# Reading a nanobody interface on holo-[acyl-carrier-protein] synthase

Holo-[acyl-carrier-protein] synthase is a bacterial enzyme that attaches the phosphopantetheine arm to acyl carrier protein. The site considered here combines helices bearing charged and hydrophobic side chains with a glycine-rich loop.

Target sequence: MILRSGVDIVEIRRLDEVNPAIRERFIRRVFTEREIELAGGSSASLAGRFAAKEAVSKALGTGIGYVRWREIEIQRGLAGEPRLVLHGRAQEVARHLGLQTWTVSISHGREHAVAMAVAIGEEGDGIQ

The binder is a 112-residue nanobody with three binding loops, CDR1 to CDR3, numbered sequentially rather than by an antibody scheme.

Starting nanobody: EVQLVESGGGLVQAGGSLRLSCVASGITDGLYHMAWYRQPPGNERDWVATIEGDTPYYADSVKGRFTVSRDNAKNTLYLQMNSLEPEDTATYYCWDVLGIIWGQGTLVTVSS

The predicted pose of the binder on its target:
């Protein structure tokens, strides 16, 4: 059994304090259309999803670079919980590592958003 | 306003070393998620390295030769480039995920 995890924390005010044009470019680069709709303009929701993408990239062991931001998609499950969907290179890395089951949790207070990702699988040699 | 200014590029012979710097103005923990990209002549921008908090990540083509680091006291991101190859010739850009478009870039030319 292989176990991987990642955690990240993000200051929400950074999204509120940037120039609107810069904020728009950031949002378009980092989030899918579905994620943008789910956030409803909320900086806290966007920060939470950003933190979740960072946490997943750490669990994959790649960071963001080869794996792209939008390849790590945080959708919403039936109970409102964050639901991870991997695409493209992110999906390939997870498969190569043998990571089969993921969970993601997001929380935010007044100033910060934090997210955690955990993945388990059956590849015993720990390819990274 | 947040700005990124790259420096340290130049002409170097294959096998040589350079250290690139990226000074961020407009502050702060914005150096938490930063990256280096490069654009070879006539090609698209390629990812080189990322630092997320204190954790670095590298493209396969530079792993073991390049080191990304930062100095928060100076608001500076570094890229130490060793064992340079002609294929490393490019304009190098730094990037901050939350507040900045791109720096102006610094040209690295590696001659054989």
């Amino acid at each position: 059994m292989i176990l991987r995890s990642g955690v990240d924390i993000v200051e929400i005010r950074r999204l509120d304090e940037v120039n609107p044009a810069i904020r728009e470019r950031f949002i378009r680069r980092v989030f899918t259309e579905r994620e943008i709709e789910l956030a409803g303009g909320s900086s806290a929701s966007l920060a939470g999803r950003f933190a979740a993408k960072e946490a997943v990239s750490k669990a994959l062991g790649t960071g963001i670079g080869y794996v792209r931001w939008r390849e790590i998609e945080i959708q919403r499950g039936l109970a409102g919980e964050p639901r991870l969907v991997l695409h493209g290179r992110a999906q390939e890395v997870a498969r190569h590592l043998g990571l089969q089951t993921w969970t993601v949790s997001i929380s935010h207070g007044r100033e910060h958003a934090v997210a955690m990702a955990v993945a388990i699988g059956e590849e015993g040699d720990g390819i990274q | 306003e947040v700005q990124l200014v790259e420096s340290g590029g130049g002409l170097v012979q294959a096998g040589g070393s350079l250290r690139l710097s990226c000074v961020a103005s407009g502050i702060t923990d914005g150096l938490y998620h930063m990256a280096w990209y490069r654009q070879p002549p006539g090609n698209e921008r390629d990812w080189v390295a990322t630092i997320e908090g204190d954790t670095p990540y590298y493209a396969d083509s530079v792993k073991g030769r390049f080191t990304v680091s930062r100095d928060n006291a100076k608001n500076t991101l570094y890229l130490q480039m060793n064992s340079l190859e002609p294929e490393d010739t490019a304009t190098y850009y730094c990037w901050d995920v939350l507040g900045i478009i791109w720096g102006q870039g610094t040209l690295v030319t590696v001659s054989s």

All structures and binding effects below are computed, not measured. Every mutation is in the nanobody, and each variant is built from and compared with the incumbent, the best design so far.

## 1. What does Leu98→Phe do in CDR3?

Prediction: The effect on affinity is about neutral, so the starting design stays.

Leu98 rests against the target's Arg14 and Phe26. The larger ring keeps both and reaches target Leu15, but the nanobody's Asp96 loses its salt bridge to Arg14. Gain and loss may roughly cancel.

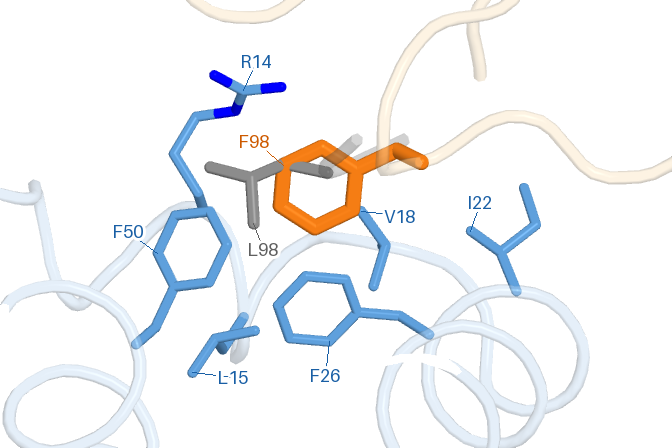
Leu98→Phe near target Arg14, Leu15 and Phe26, with the old side chain gray, the new one orange and target residues blue. In every panel, a dashed line is a polar contact in that particular model; only those that persist from model to model count as bonds in the text.

## 2. What about His33→Leu in CDR1, with Asp96→Trp and Val97→Asp in CDR3?

Prediction: Predicted affinity falls sharply, and the incumbent stands.

In the incumbent, His33 hydrogen-bonds to target Glu54, Asp96 pairs with Arg14, and Val97 nestles against Phe26, Phe50 and Trp69. The variant has no reliable pose. Removing two polar partners while placing a charge among aromatic rings offers several possible causes.

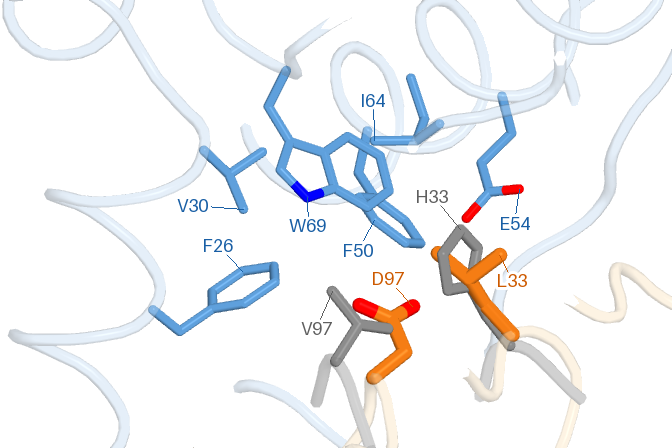
His33→Leu and Val97→Asp overlaid on the incumbent's pose, near target Phe26, Phe50, Glu54 and Trp69.

## 3. How do His33→Phe, Glu52→Arg and Ile101→Tyr fare, one in each CDR?

Prediction: The predicted effect is strongly negative, and none is kept.

Phenylalanine cannot reproduce His33's hydrogen bond to target Glu54. Arginine might complement that acid, but it is longer than Glu52, which bonds to target Ser57 and the Ile64 backbone. Ile101 only grazes target Ile22. With the variant's placement uncertain, the cause remains open.

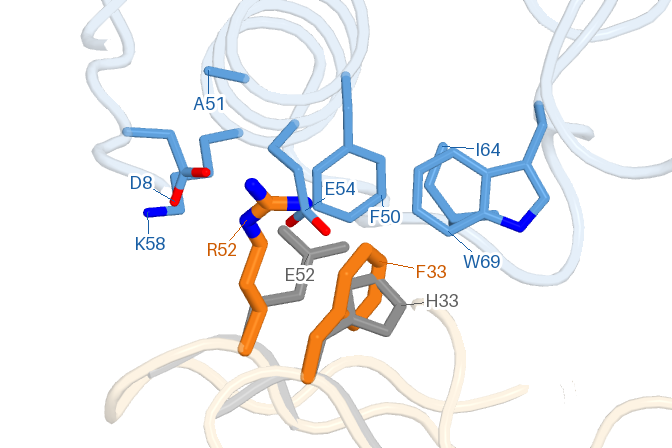
Glu52→Arg and His33→Phe overlaid on the incumbent's pose, near target Glu54, Lys58, Ile64 and Trp69.

## 4. What follows from Asp29→Gln in CDR1, with Val97→Leu and Leu98→Asp in CDR3?

Prediction: A large fall in predicted affinity leaves the incumbent in place.

Glutamine removes a negative charge near target Glu11, which ought to be harmless. The other mutations reshape Val97 and put a charge at position 98, both beside target Phe26. Disturbed hydrophobic packing is a plausible explanation, though no dependable pose emerges to confirm it.

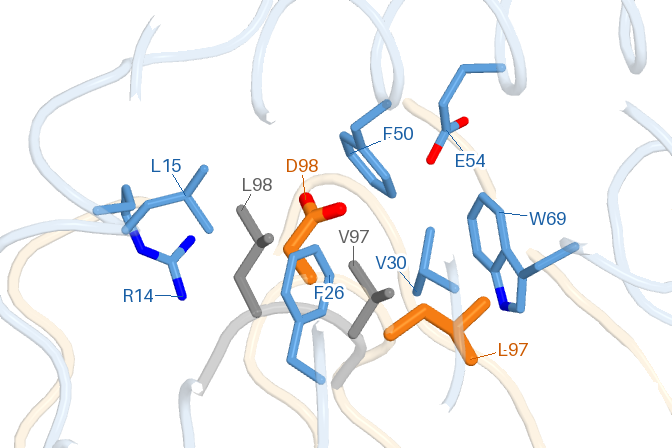
Leu98→Asp and Val97→Leu overlaid on the incumbent's pose, near target Arg14, Phe26, Phe50 and Trp69.

## 5. Does Tyr57→Phe matter in CDR2?

Prediction: Predicted affinity rises, and this variant becomes the incumbent.

Tyr57 lies along the target's Gly61, Thr62 and Gly63, where glycines leave the backbone accessible to a flat ring. Phenylalanine keeps those contacts and adds target Lys58, suggesting that the ring sits better without its hydroxyl. Elsewhere, nanobody Asp29 is no longer close to the like-charged Glu11, while Asp96 loses its salt bridge to Arg14.

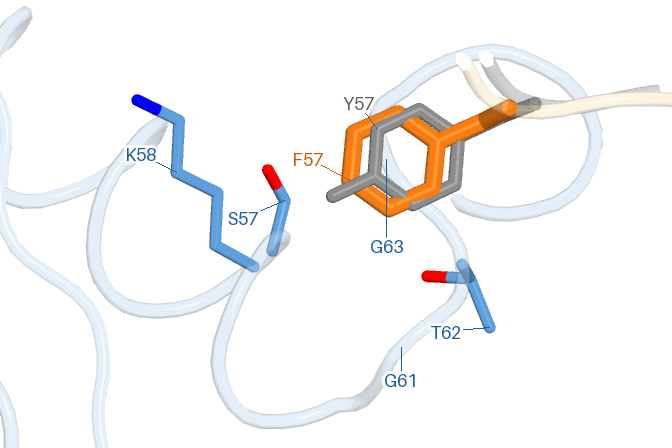
Tyr57→Phe beside target Lys58, Gly61, Thr62 and Gly63.

## 6. What do Thr28→Ala in CDR1 and Glu52→Gln in CDR2 do?

Prediction: The predicted effect is positive, and both mutations carry forward.

Glu52 sits close to another acid, target Glu54. Glutamine drops the charge while preserving hydrogen bonds to target Ser57 and the Ile64 backbone. Ala28 gives up only a glancing contact with target Arg14. Relief of repulsion is the likelier explanation, but the pair is not separated.

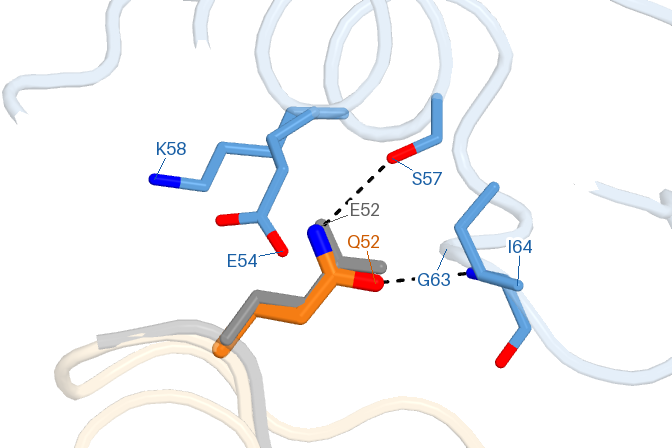
Glu52→Gln among target Glu54, Ser57, Gly63 and Ile64.

## 7. What about Thr50→Ser and Phe57→Thr in CDR2, plus Ile100→Thr in CDR3?

Prediction: Predicted affinity falls steeply, so the incumbent remains.

Ser50 retains the hydrogen bond to the target's Ile64 backbone. Thr57 gains one to the Thr62 backbone but loses the ring's contacts with Lys58 and Gly61. Thr100 still touches target Arg25, yet loses Ile22 and a backbone hydrogen bond to Arg25. The new bond apparently cannot repay these losses.

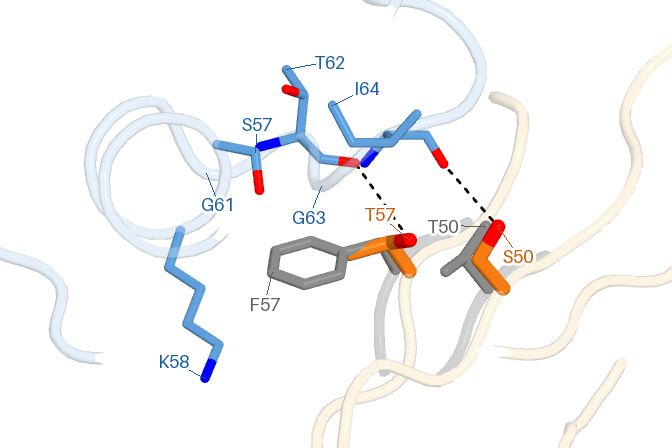
Phe57→Thr and Thr50→Ser beside target Lys58 and the Gly61–Ile64 stretch.

## 8. How do Gln52→Asn and Thr55→Ser in CDR2 fare with Ile100→Glu in CDR3?

Prediction: Predicted affinity rises, making this variant the incumbent.

The nanobody shifts. Position 100 leaves target Ile22 and Arg25, and its new carboxylate forms salt bridges with Arg29 and Arg68. The shorter Asn52 loses target Ser57 but keeps the Ile64 backbone bond and packs against that residue. Position 55 still only brushes target Lys58.

In the new pose, nanobody Leu98 gains contact with Trp69 and a backbone hydrogen bond to Arg29, while Thr50 loses its bond to Ile64. The salt bridges are an attractive explanation, but credit belongs to the combination.

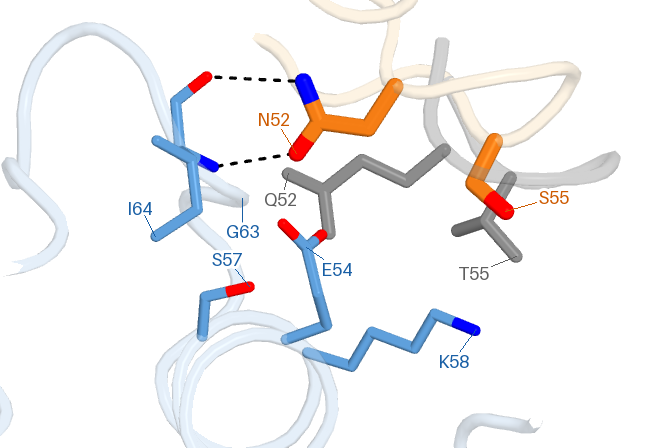
Gln52→Asn and Thr55→Ser near target Ser57, Lys58, Gly63 and Ile64.

## 9. What does Phe57→His do in CDR2?

Prediction: The predicted effect is negative, and Phe57 stays.

Histidine still covers the target's Gly61 to Gly63 but loses Lys58. A smaller, more polar ring seems to suit this surface less well.

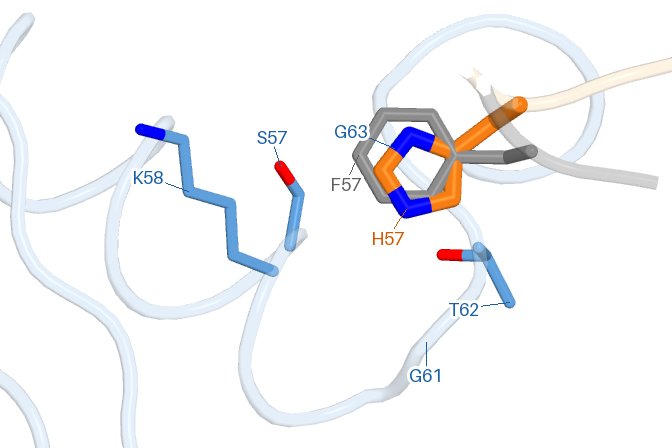
Phe57→His beside target Lys58, Gly61, Thr62 and Gly63.

## 10. What comes of Thr50→Tyr and Asn52→Lys in CDR2, with Leu98→Gly in CDR3?

Prediction: Predicted affinity falls a long way, and the incumbent holds.

Thr50 skims the target's loop, where tyrosine may not fit. Lysine replaces the amide bonded to target Ile64, and glycine removes the side chain touching Phe26 and Trp69. Any of these could explain why no convincing pose is found.

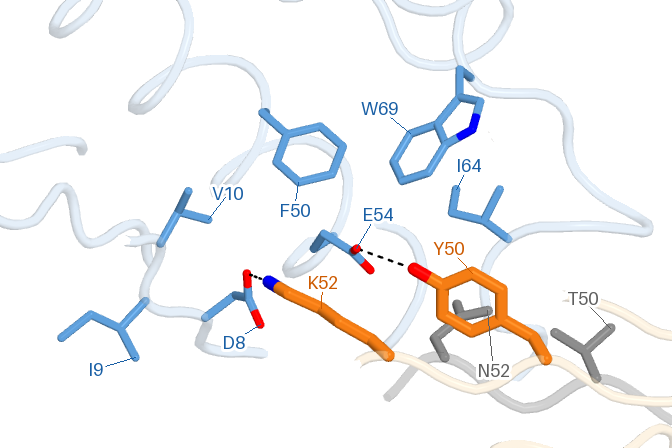
Asn52→Lys and Thr50→Tyr with target Phe50, Glu54, Ile64 and Trp69.

## 11. How does Phe57→Leu fare in CDR2?

Prediction: The predicted effect is strongly negative, so Phe57 is retained.

This mutation alone leaves the complex without a trustworthy pose. Leucine is hydrophobic but branched, which suggests that covering target Lys58 and Gly61 to Gly63 takes a flat face as well as a nonpolar one.

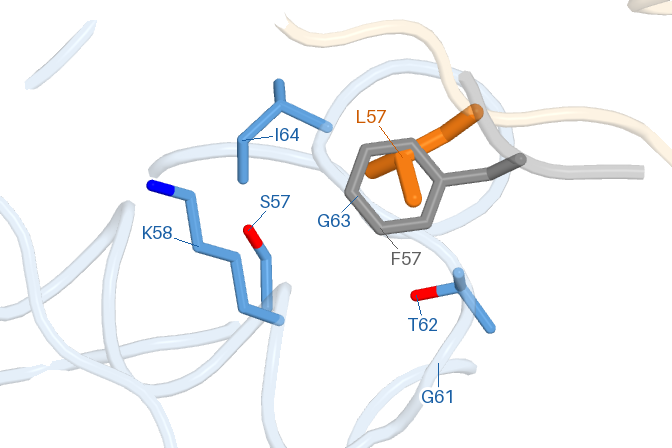
Phe57→Leu near target Lys58, Gly61, Thr62 and Gly63.

## 12. What about Ala28→Ser in CDR1 and Glu100→Asp in CDR3?

Prediction: Predicted affinity falls, and neither mutation is adopted.

Neither residue at position 28 makes lasting contact with the target. Asp100 keeps the salt bridge to target Arg29 but loses Arg68, and nanobody Gly99 loses its backbone bond to Arg29. Although His33 gains contact with target Phe50, the shorter acid probably costs more.

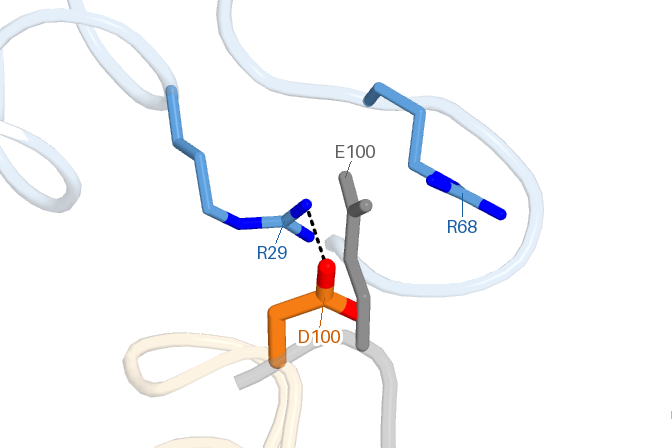
Glu100→Asp beside target Arg29 and Arg68.

## 13. What do Asn52→Arg and Ser55→Gly in CDR2 do with Leu98→Asn in CDR3?

Prediction: The incumbent stays, as predicted affinity falls sharply.

Arginine puts a long, charged chain where a compact amide meets target Ile64. Asn98 brings polarity to target Phe26 and Trp69, while Gly55 removes only a marginal contact. The variant cannot be placed reliably, so these remain suspects.

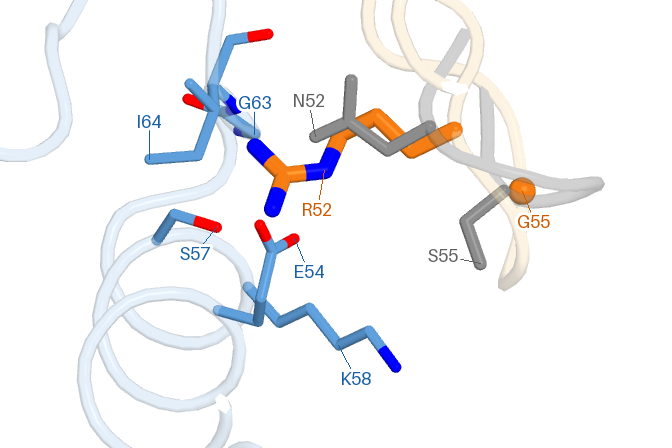
Asn52→Arg and Ser55→Gly overlaid on the incumbent's pose, near target Glu54, Lys58 and Ile64.

## 14. Does Gly99→Ala matter in CDR3?

Prediction: Predicted affinity is essentially unchanged, and Gly99 stays.

Both residues hydrogen-bond to target Arg29 through their backbone, so the added methyl appears to be tolerated without contributing.

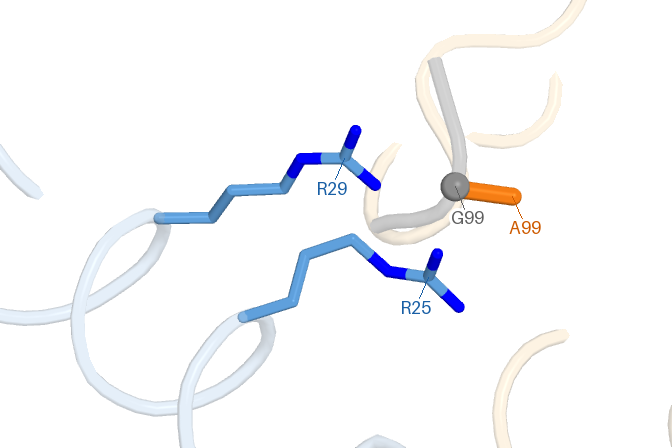
Gly99→Ala near target Arg25 and Arg29.

## 15. How do Ser55→Asp and Phe57→Val fare in CDR2?

Prediction: The predicted effect is large and negative, and both are dropped.

Aspartate could in principle pair with nearby target Lys58, but no credible pose results. Valine removes the ring lying on the target's loop, echoing variant 11, so Asp55's own effect is unknown.

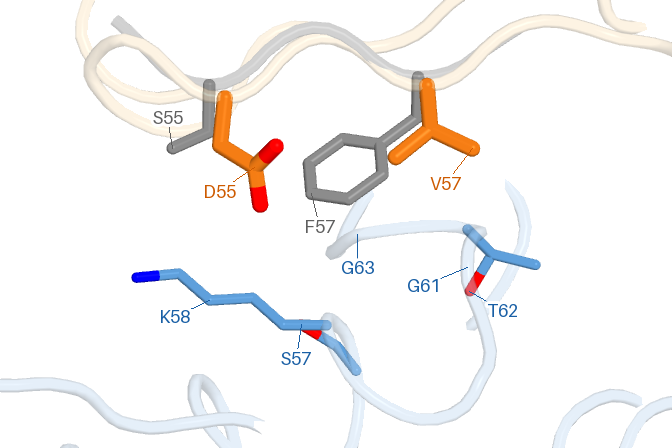
Phe57→Val and Ser55→Asp overlaid on the incumbent's pose, near target Lys58 and Gly61 to Gly63.

## 16. What follows from Asn52→Leu in CDR2 and Leu98→Gly in CDR3?

Prediction: Predicted affinity falls heavily, leaving the incumbent unchanged.

Leucine is close to asparagine in size, but its side chain cannot hydrogen-bond to the target's Ile64 backbone. Gly98 again strips away packing against target Phe26 and Trp69. The pose becomes uncertain, and either loss could be responsible.

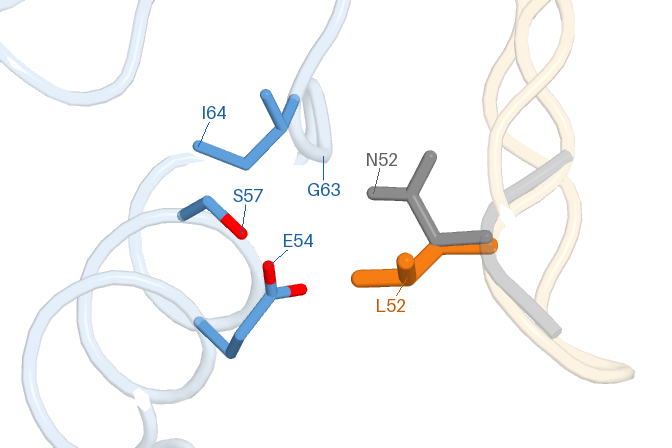
Asn52→Leu overlaid on the incumbent's pose, near target Glu54, Gly63 and Ile64.

## 17. What about Phe57→Thr in CDR2, with Val97→Phe and Leu98→Met in CDR3?

Prediction: The predicted effect is strongly negative, and the incumbent stands.

Phe97 may crowd target Gly65 and Trp69, where valine fits, and Met98 alters the neighboring packing. No reliable pose is available to check this, and losing the ring at position 57 could be enough by itself.

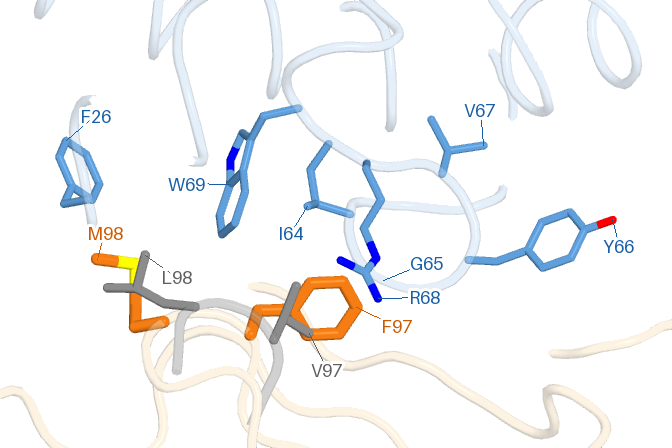
Leu98→Met and Val97→Phe overlaid on the incumbent's pose, near target Phe26, Gly65 and Trp69.

## The resulting design

Variant 8 is the best overall, carrying Thr28→Ala, Glu52→Asn, Thr55→Ser, Tyr57→Phe and Ile100→Glu relative to the start. Its predicted affinity is far higher than the starting design's, and its interface is modelled with confidence.

Final nanobody: EVQLVESGGGLVQAGGSLRLSCVASGIADGLYHMAWYRQPPGNERDWVATINGDSPFYADSVKGRFTVSRDNAKNTLYLQMNSLEPEDTATYYCWDVLGEIWGQGTLVTVSS

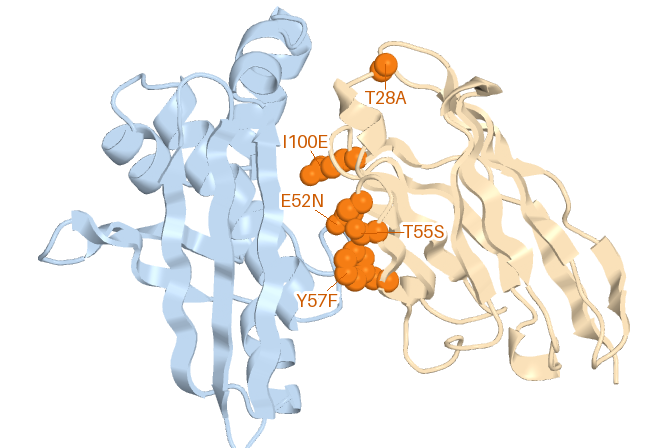
The final complex, with the target pale blue, the nanobody pale orange and side chains that differ from the start as orange spheres.

## What this target wants

The predictions favor a flat, nonpolar ring at nanobody position 57, lying across target Lys58 and Gly61 to Gly63. This is the best-isolated preference: phenylalanine leads tyrosine and histidine, and leucine does far worse.

They also favor a neutral amide at position 52, bonded to the target's Ile64 backbone, and glutamate at 100, long enough to reach both Arg29 and Arg68. Both preferences come from combined mutations.

The modelled interface further relies on His33 bonding to target Glu54, and on the aliphatic Val97 and Leu98 against Trp69, with Leu98 also meeting Phe26. The backbones of 98 and 99 engage Arg29. Around the edge, nanobody Tyr32, Trp47 and Trp95 meet target Arg14, Tyr66 and Arg68, respectively.

Above all, the predictions argue against losing the ring at 57. More tentatively, since these changes are only tested alongside others, they disfavor replacing His33 or Val97, putting long basic or purely hydrophobic side chains at 52, making 98 polar or glycine, and shortening the acid at 100.